# Design review: a nanobody against a Cytophagales DUF3846 domain-containing protein

Target sequence: MRLIKIDPNTQTIEYVESTGKLNSLRELIECRMIDVCARQDNGDSLTVDDEALFLEPQPFAFRFGNYGQPVHGIALLTGTDEEGRTAEPTMTLEEAQQCVEWMGNVYTSPSFTVVPLYDRVLMPGIYPN

Starting nanobody: ELQLVESGGGLVQAGGSLTVSCAASGFTISRYAIGWSRQAPGKERELVAYISLRGHPLYEDTVKGRFTISRDNAKNTLYLQMNSLKPEDTAMYYCARRIPGRPGEVYWGQGTQVTVSG

Here is the predicted structure of the unmutated complex.
């Protein structure tokens, strides 16, 4: 299937081929664990590195559409089929380009929602939104 | 003290079903990416399924459609429902939690043995 790869390091947005399976998505994003964020009104989403905010340094970032925080690292624009599987995005390459604002080397603080008792409950900067 | 205690393993016939559980203590499971890995005899440990930081369940291709990961935040417990079991699913199943700030590193439980005969 054809996905859209957004790479903030090279500032490129391009079609890429994928099986849509977990291994292919991880290879394209260059990560071990993926997450899904930035759900758009048309049902498209970004598949991202789940650990991006924990990397030192954090990878370069971009803003995407109306999603309210920076996205760090390589992302894949993905759709969802009627069975909830990864599918081709509804957006065209041109539409995706219009959604992307390159931010370069910025820092995004992970949020936290628990009060620490000591150093093993809360680590500032650990959790993405 | 952080602990992950797996249970629910056993012997099951091919085509059968089994649910394994992971009781967590010392942390709140809804705050971490947490999942299941397995290790068959003579093989390397492999990721099976996990729940991402944003709460999305994700599955390796070999188990997708047969296995379901879930968690009960009130009981602080992670589950793996395994359906349509095959002999190649025979392995020690480990609960694994990510270590924040250390990409690729996890806390492991002691494991629970799942054996599929058939």
């Amino acid at each position: 299937m054809r996905l859209i790869k957004i790479d903030p390091n090279t500032q490129t947005i391009e079609y890429v081929e994928s099986t849509g399976k977990l291994n292919s998505l991880r290879e394209l994003i260059e990560c071990r664990m993926i997450d899904v964020c930035a759900r758009q009104d048309n049902g498209d989403s970004l598949t991202v590195d789940d650990e991006a905010l924990f990397l030192e340094p954090q990878p370069f970032a971009f803003r995407f559409g109306n999603y309210g925080q920076p996205v760090h690292g390589i992302a894949l624009l993905t759709g969802t089929d009627e069975e909830g599987r990864t599918a081709e995005p509804t957006m065209t390459l041109e539409e995706a380009q219009q959604c992307v604002e390159w931010m370069g080397n910025v820092y995004t603080s992970p949020s936290f929602t628990v009060v620490p008792l000591y150093d093993r409950v809360l680590m500032p900067g650990i959790y993405p939104n | 003290e952080l602990q992950l205690v797996e249970s629910g393993g056993g012997l099951v016939q091919a085509g059968g079903s089994l649910t394994v559980s992971c009781a967590a203590s010392g942390f709140t499971i809804s705050r971490y990416a947490i999942g299941w890995s397995r290790q068959a005899p003579g093989k390397e440990r492999e990721l099976v399924a996990y729940i991402s930081l944003r709460g999305h369940p994700l599955y390796e291709d070999t188990v997708k459609g047969r296995f379901t990961i879930s968690r009960d935040n009130a009981k602080n417990t992670l589950y793996l429902q395994m359906n349509s079991l095959k002999p190649e699913d025979t392995a020690m199943y480990y609960c694994a939690r990510r270590i924040p700030g250390r990409p690729g590193e996890v806390y492991w439980g002691q494991g629970t043995q799942v054996t599929v005969s058939g």

The site centred on the target strand I34–C37, the preceding R32 and M33, and a patch comprising target D50, E51 and F54. The nanobody met the strand through CDR2, while CDR3 lay near target M33 and E51.

Numbering is sequential along each chain, and residues belong to the binder unless assigned to the target. Every structure and binding outcome here came from computation rather than experiment. Each step was compared with the parent, the best design up to that point.

## 1. Y32F/P103A

Y32 in CDR1 had no consistent target contact, and P103 in CDR3 grazed target E51, F54 and L55. Y32F/P103A left the nanobody a weaker predicted binder, and the parent stayed. The variant could not be placed reliably on the target, so contacts offered no explanation.

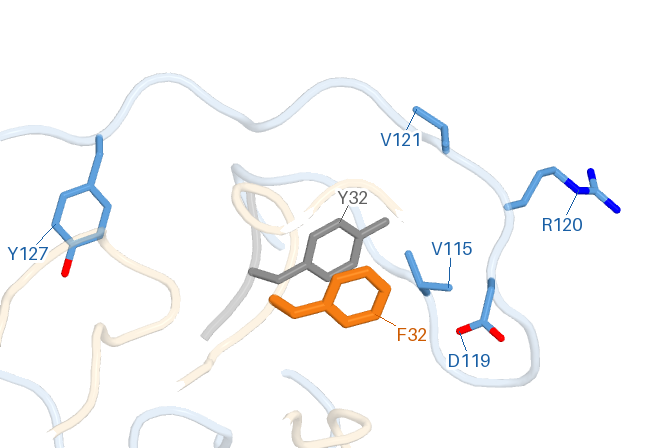
Y32F near target V115, D119 and R120, with the old side chain gray, the new one orange and target residues blue. Only one of the repeated predictions is pictured each time, with dashes for its possible hydrogen bonds; the text follows the consensus of the predictions, so the two can differ.

## 2. H56N

H56 in CDR2 rested against target V36 and hydrogen-bonded to its backbone. Edited by H56N, the nanobody was predicted to bind far more strongly and became the parent. N56 kept the backbone bond and added hydrogen bonds to target D35 and R39, while a shifted pose brought L47 against target M33. A compact amide, able to both donate and accept hydrogen bonds, probably suited these oppositely charged neighbours.

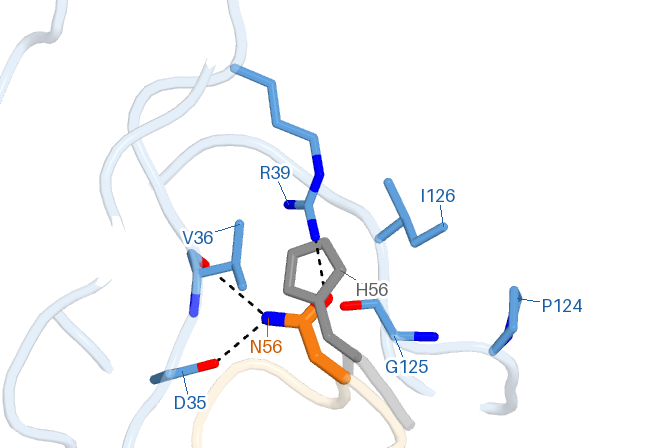
H56N with target D35, V36 and R39.

## 3. L58I/V106D

L58 in CDR2 lay against target I34, while V106 in CDR3 had no lasting partner. In the L58I/V106D variant, the modelled interaction was strengthened, and both mutations were carried forward. I58 stayed on target I34, and D106 formed a salt bridge with target R32.

As the pose moved, P103 and the I99 backbone also engaged target R32, and K64 bonded to the backbone of target G84. E60 lost contact with target L22 and R26. Pairing the arginine with an acid plausibly helped, although neither mutation was tested alone.

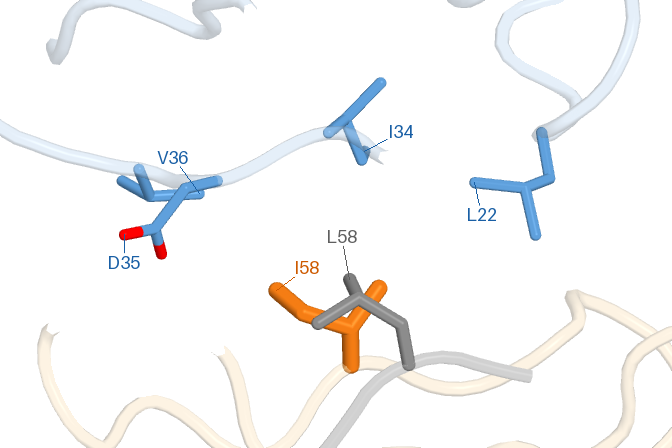
L58I with target L22 and I34.

## 4. Y50L/L53K

In CDR2, Y50 leaned on target M33 and hydrogen-bonded to the backbone of target I34, while L53 contacted target D50 and F54. By the model's reckoning, Y50L/L53K was a weaker binder than the parent, which was retained. In a shifted pose, K53 preserved the old contacts, but L50 only brushed target M33 and I34, and P100 and P103 lost packing. The missing tyrosine hydrogen bond was a likely cost, though lysine may have contributed.

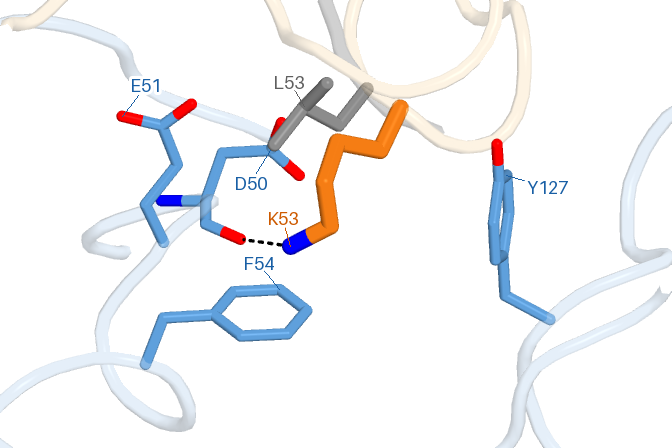
L53K with target D50, E51 and F54.

## 5. P100A/G101H

In CDR3, P100 sat against target F54, and G101 skimmed target R32, E51, F54 and L55. For P100A/G101H, predicted affinity declined sharply, and the pair was dropped. A100 met target E51 and H101 took over target F54, but I99 lost its backbone bond to target R32. Replacing both proline and glycine may have disturbed the loop's shape.

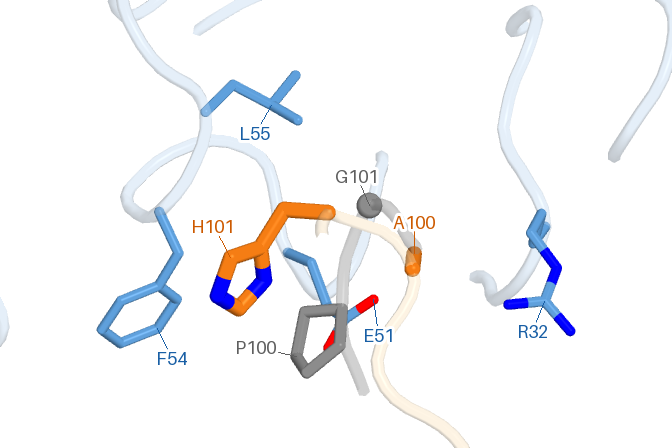
P100A/G101H near target R32, E51 and F54, with the old binder laid onto the new pose.

## 6. R31T/G101R

R31 in CDR1 lightly contacted target F112, V115 and R120, and G101 lay loosely beside target E51 and F54. Incorporating R31T/G101R reduced computed affinity, so the parent stood. T31 grazed target T113 and V114, and R101 gained a salt bridge with target E56. The pose shifted and I99 again lost its bond to target R32, hinting that the loop preferred glycine at 101.

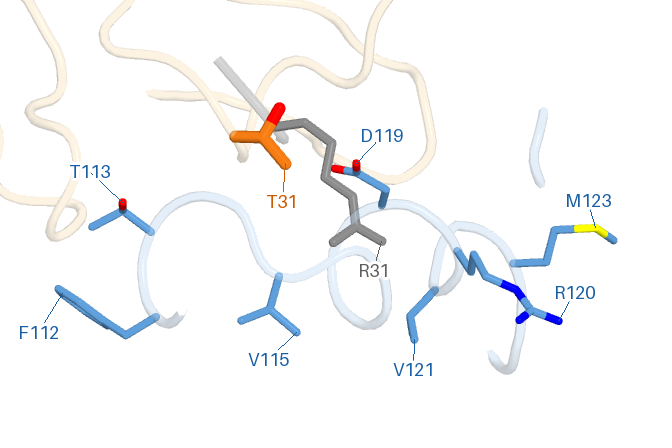
R31T with target F112, T113, V115 and R120.

## 7. N56Y

N56 hydrogen-bonded to target D35, R39 and the V36 backbone. N56Y left the nanobody a weaker binder in the prediction and was not kept. Y56 rested on target V36 in an altered pose, without those bonds. Aromatic packing apparently could not replace the amide's polar network.

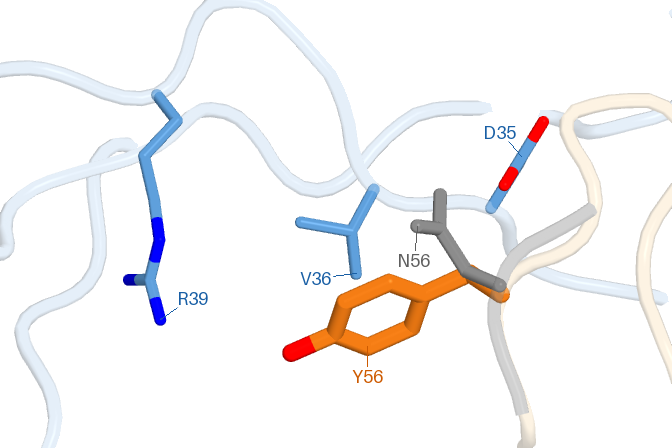
N56Y with target D35, V36 and R39.

## 8. R102Q/D106W

R102 in CDR3 scarcely reached target R32, the salt-bridge partner of D106. With R102Q/D106W, the nanobody was expected to bind far less strongly, and the parent remained. Q102 found no regular partner, W106 settled on target M33, and the pose moved. Losing the salt bridge and the I99 backbone bond to target R32 probably outweighed the new hydrophobic contact.

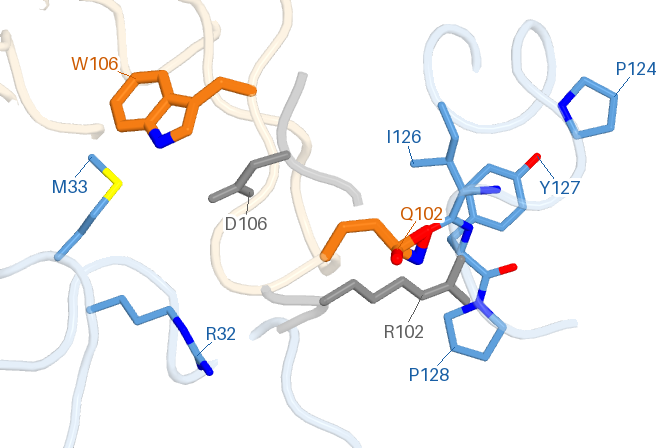
R102Q/D106W with target R32 and M33.

## 9. S52Y/R98Y

S52 in CDR2 hydrogen-bonded to target D35. R98 in CDR3 lay against target R32 and M33 and formed salt bridges with target D50 and E51. In the S52Y/R98Y variant, the predicted interaction was greatly weakened, and the pair was set aside. No dependable pose emerged. Crowding at position 52 and lost salt bridges were both possible causes.

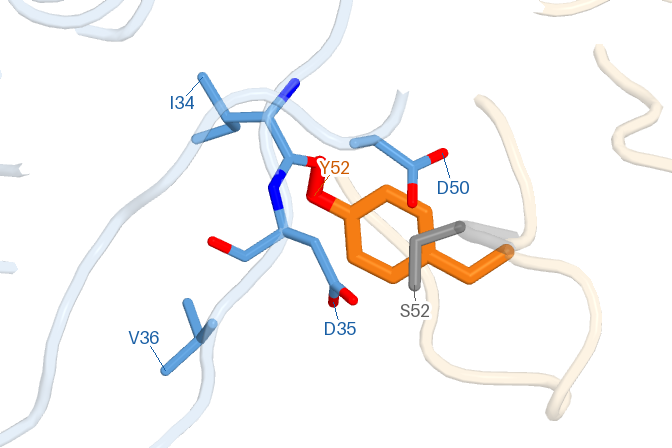
S52Y with target I34, D35, V36 and D50.

## 10. P103T

P103 rested against target R32. The model rated P103T a weaker binder than the parent, so proline stayed. T103 made only glancing contact with that arginine, although the R102 backbone gained a hydrogen bond to it. The proline ring likely supplied packing or rigidity that threonine lacked.

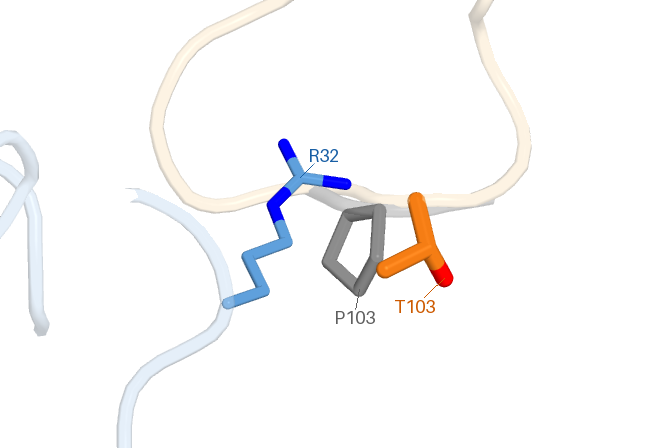
P103T with target R32.

## 11. R54I/P100V

R54 in CDR2 lay along target D35 and C37, forming a salt bridge with the aspartate, while P100 contacted target F54. For R54I/P100V, computed affinity fell steeply, and neither mutation was kept. I54 still touched target D35 but could not pair with its charge. V100 met target E51 and F54, and P103 lost its packing against target R32. Both the missing salt bridge and altered CDR3 packing may have mattered.

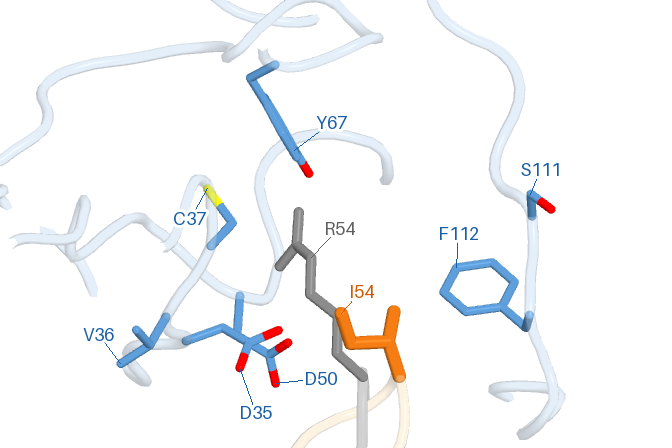
R54I with target D35, V36 and C37.

## 12. S52D/D106R

S52 hydrogen-bonded to target D35, and D106 paired with target R32. Incorporating S52D/D106R greatly reduced predicted affinity, leaving the parent in place. The variant had no trustworthy pose, but each mutation gave its position the same charge as its former partner, making repulsion a reasonable inference.

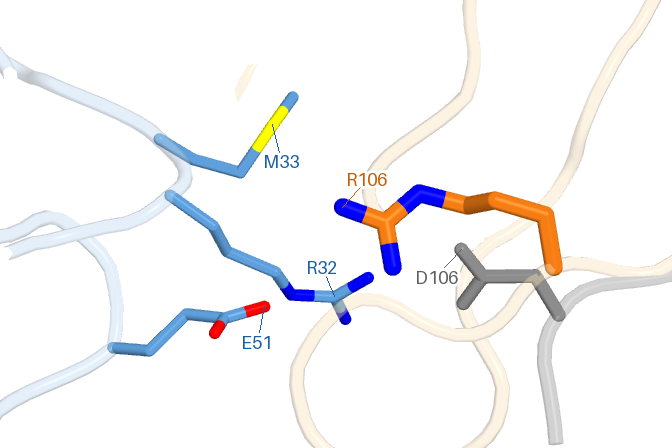
D106R near target R32, M33 and E51, with the variant laid onto the earlier design's pose.

## 13. I58S

I58 sat against target I34. I58S left the nanobody a much weaker predicted binder and was discarded. S58 only skimmed target L22 and I34. The shifted pose restored the E60 salt bridge to target R26 but broke the K64 bond to target G84. Serine was probably too small and polar for this hydrophobic patch.

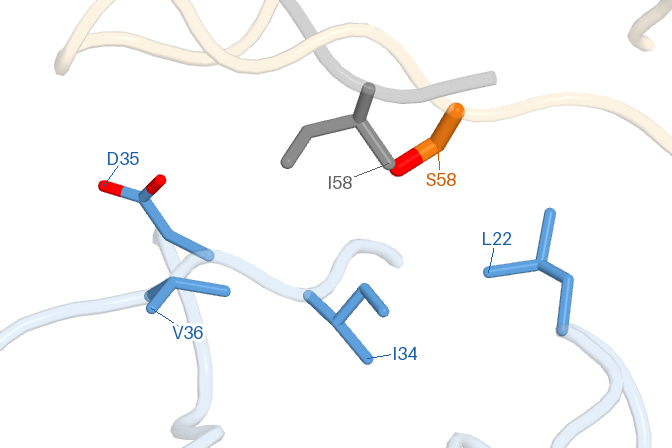
I58S with target L22 and I34.

## 14. R98Y/I99Y

R98 touched target M33 and bridged to target D50 and E51, but also sat near the like-charged target R32, to which the I99 backbone bonded. Edited by R98Y/I99Y, the nanobody was predicted to bind more strongly and became the parent. Y98 lay against target M33 and Y99 kept the backbone bond, while the pose shifted and K64 released target G84.

Relief of charge repulsion may have outweighed the lost salt bridges, though neither tyrosine could be credited alone. The result also pointed to S52Y as the likelier problem in step 9.

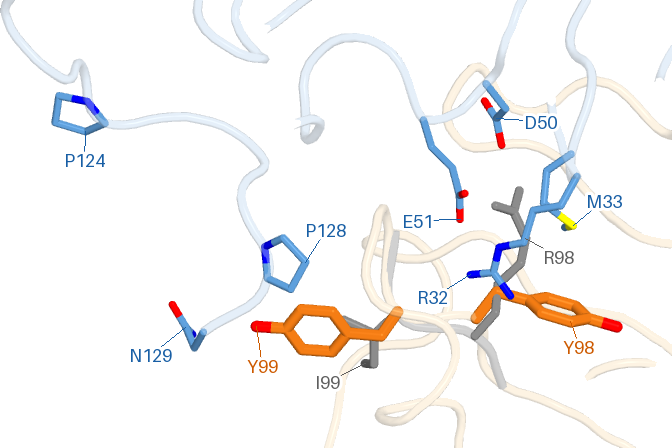
R98Y/I99Y with target R32, M33, D50 and E51.

## 15. Y50V/N56Y

Y50 contacted target M33 and bonded to the target I34 backbone, while N56 bonded to target D35, V36 and R39. In the Y50V/N56Y variant, the modelled interaction was severely weakened, and the parent was kept. In a shifted pose, V50 touched target M33 and Y56 touched target V36 and R39, but neither formed hydrogen bonds. As in steps 4 and 7, nonpolar contact seemed a poor substitute.

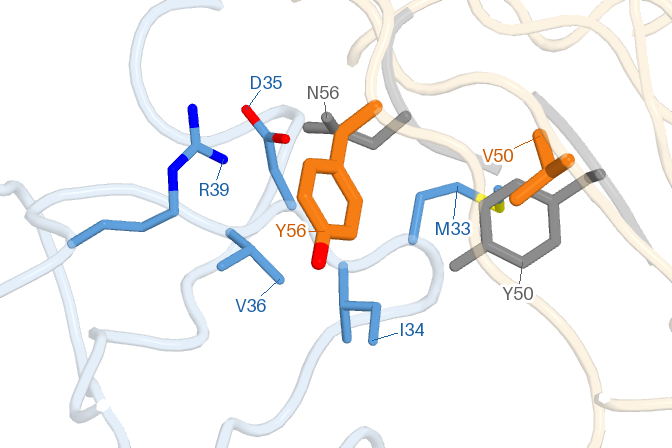
Y50V/N56Y with target M33, I34, D35, V36 and R39.

## The best design and what the target wants

The best design carried H56N/L58I/R98Y/I99Y/V106D. It had a confidently modelled interface and was predicted to bind far more strongly than the start.

Final nanobody: ELQLVESGGGLVQAGGSLTVSCAASGFTISRYAIGWSRQAPGKERELVAYISLRGNPIYEDTVKGRFTISRDNAKNTLYLQMNSLKPEDTAMYYCARYYPGRPGEDYWGQGTQVTVSG

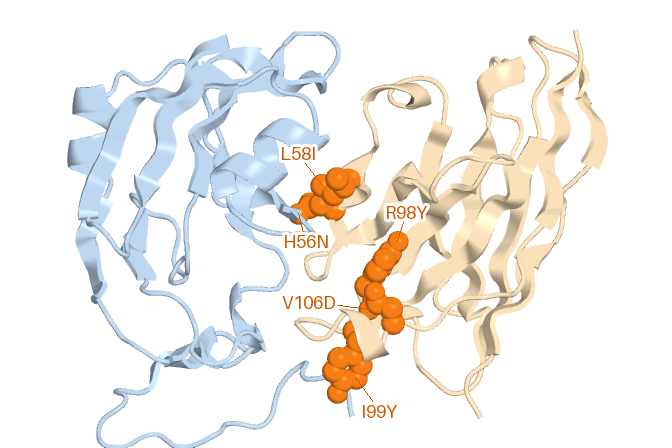
The final complex, with the target pale blue, the binder pale orange and side chains that differ from the start as orange spheres.

Along the target strand, the predictions favored a hydrogen-bonding CDR2: Y50 reaching the target I34 backbone, small S52 and cationic R54 at target D35, and N56 linking target D35, V36 and R39. Hydrophobic side chains flanked this network, with I58 on target I34 and L53 on target F54. Single mutations gave the clearest support for an amide at 56 and nonpolar bulk at 58.

In CDR3, the predictions favored surrounding target R32 with acidic D106, the P103 ring and the Y99 backbone, while uncharged Y98 met target M33 and P100 met target F54. They argued against bulk or negative charge at 52, positive charge at 106, replacing the prolines and glycine at 100, 101 and 103, and trading polar bonds for packing alone, although much of that evidence came from paired mutations.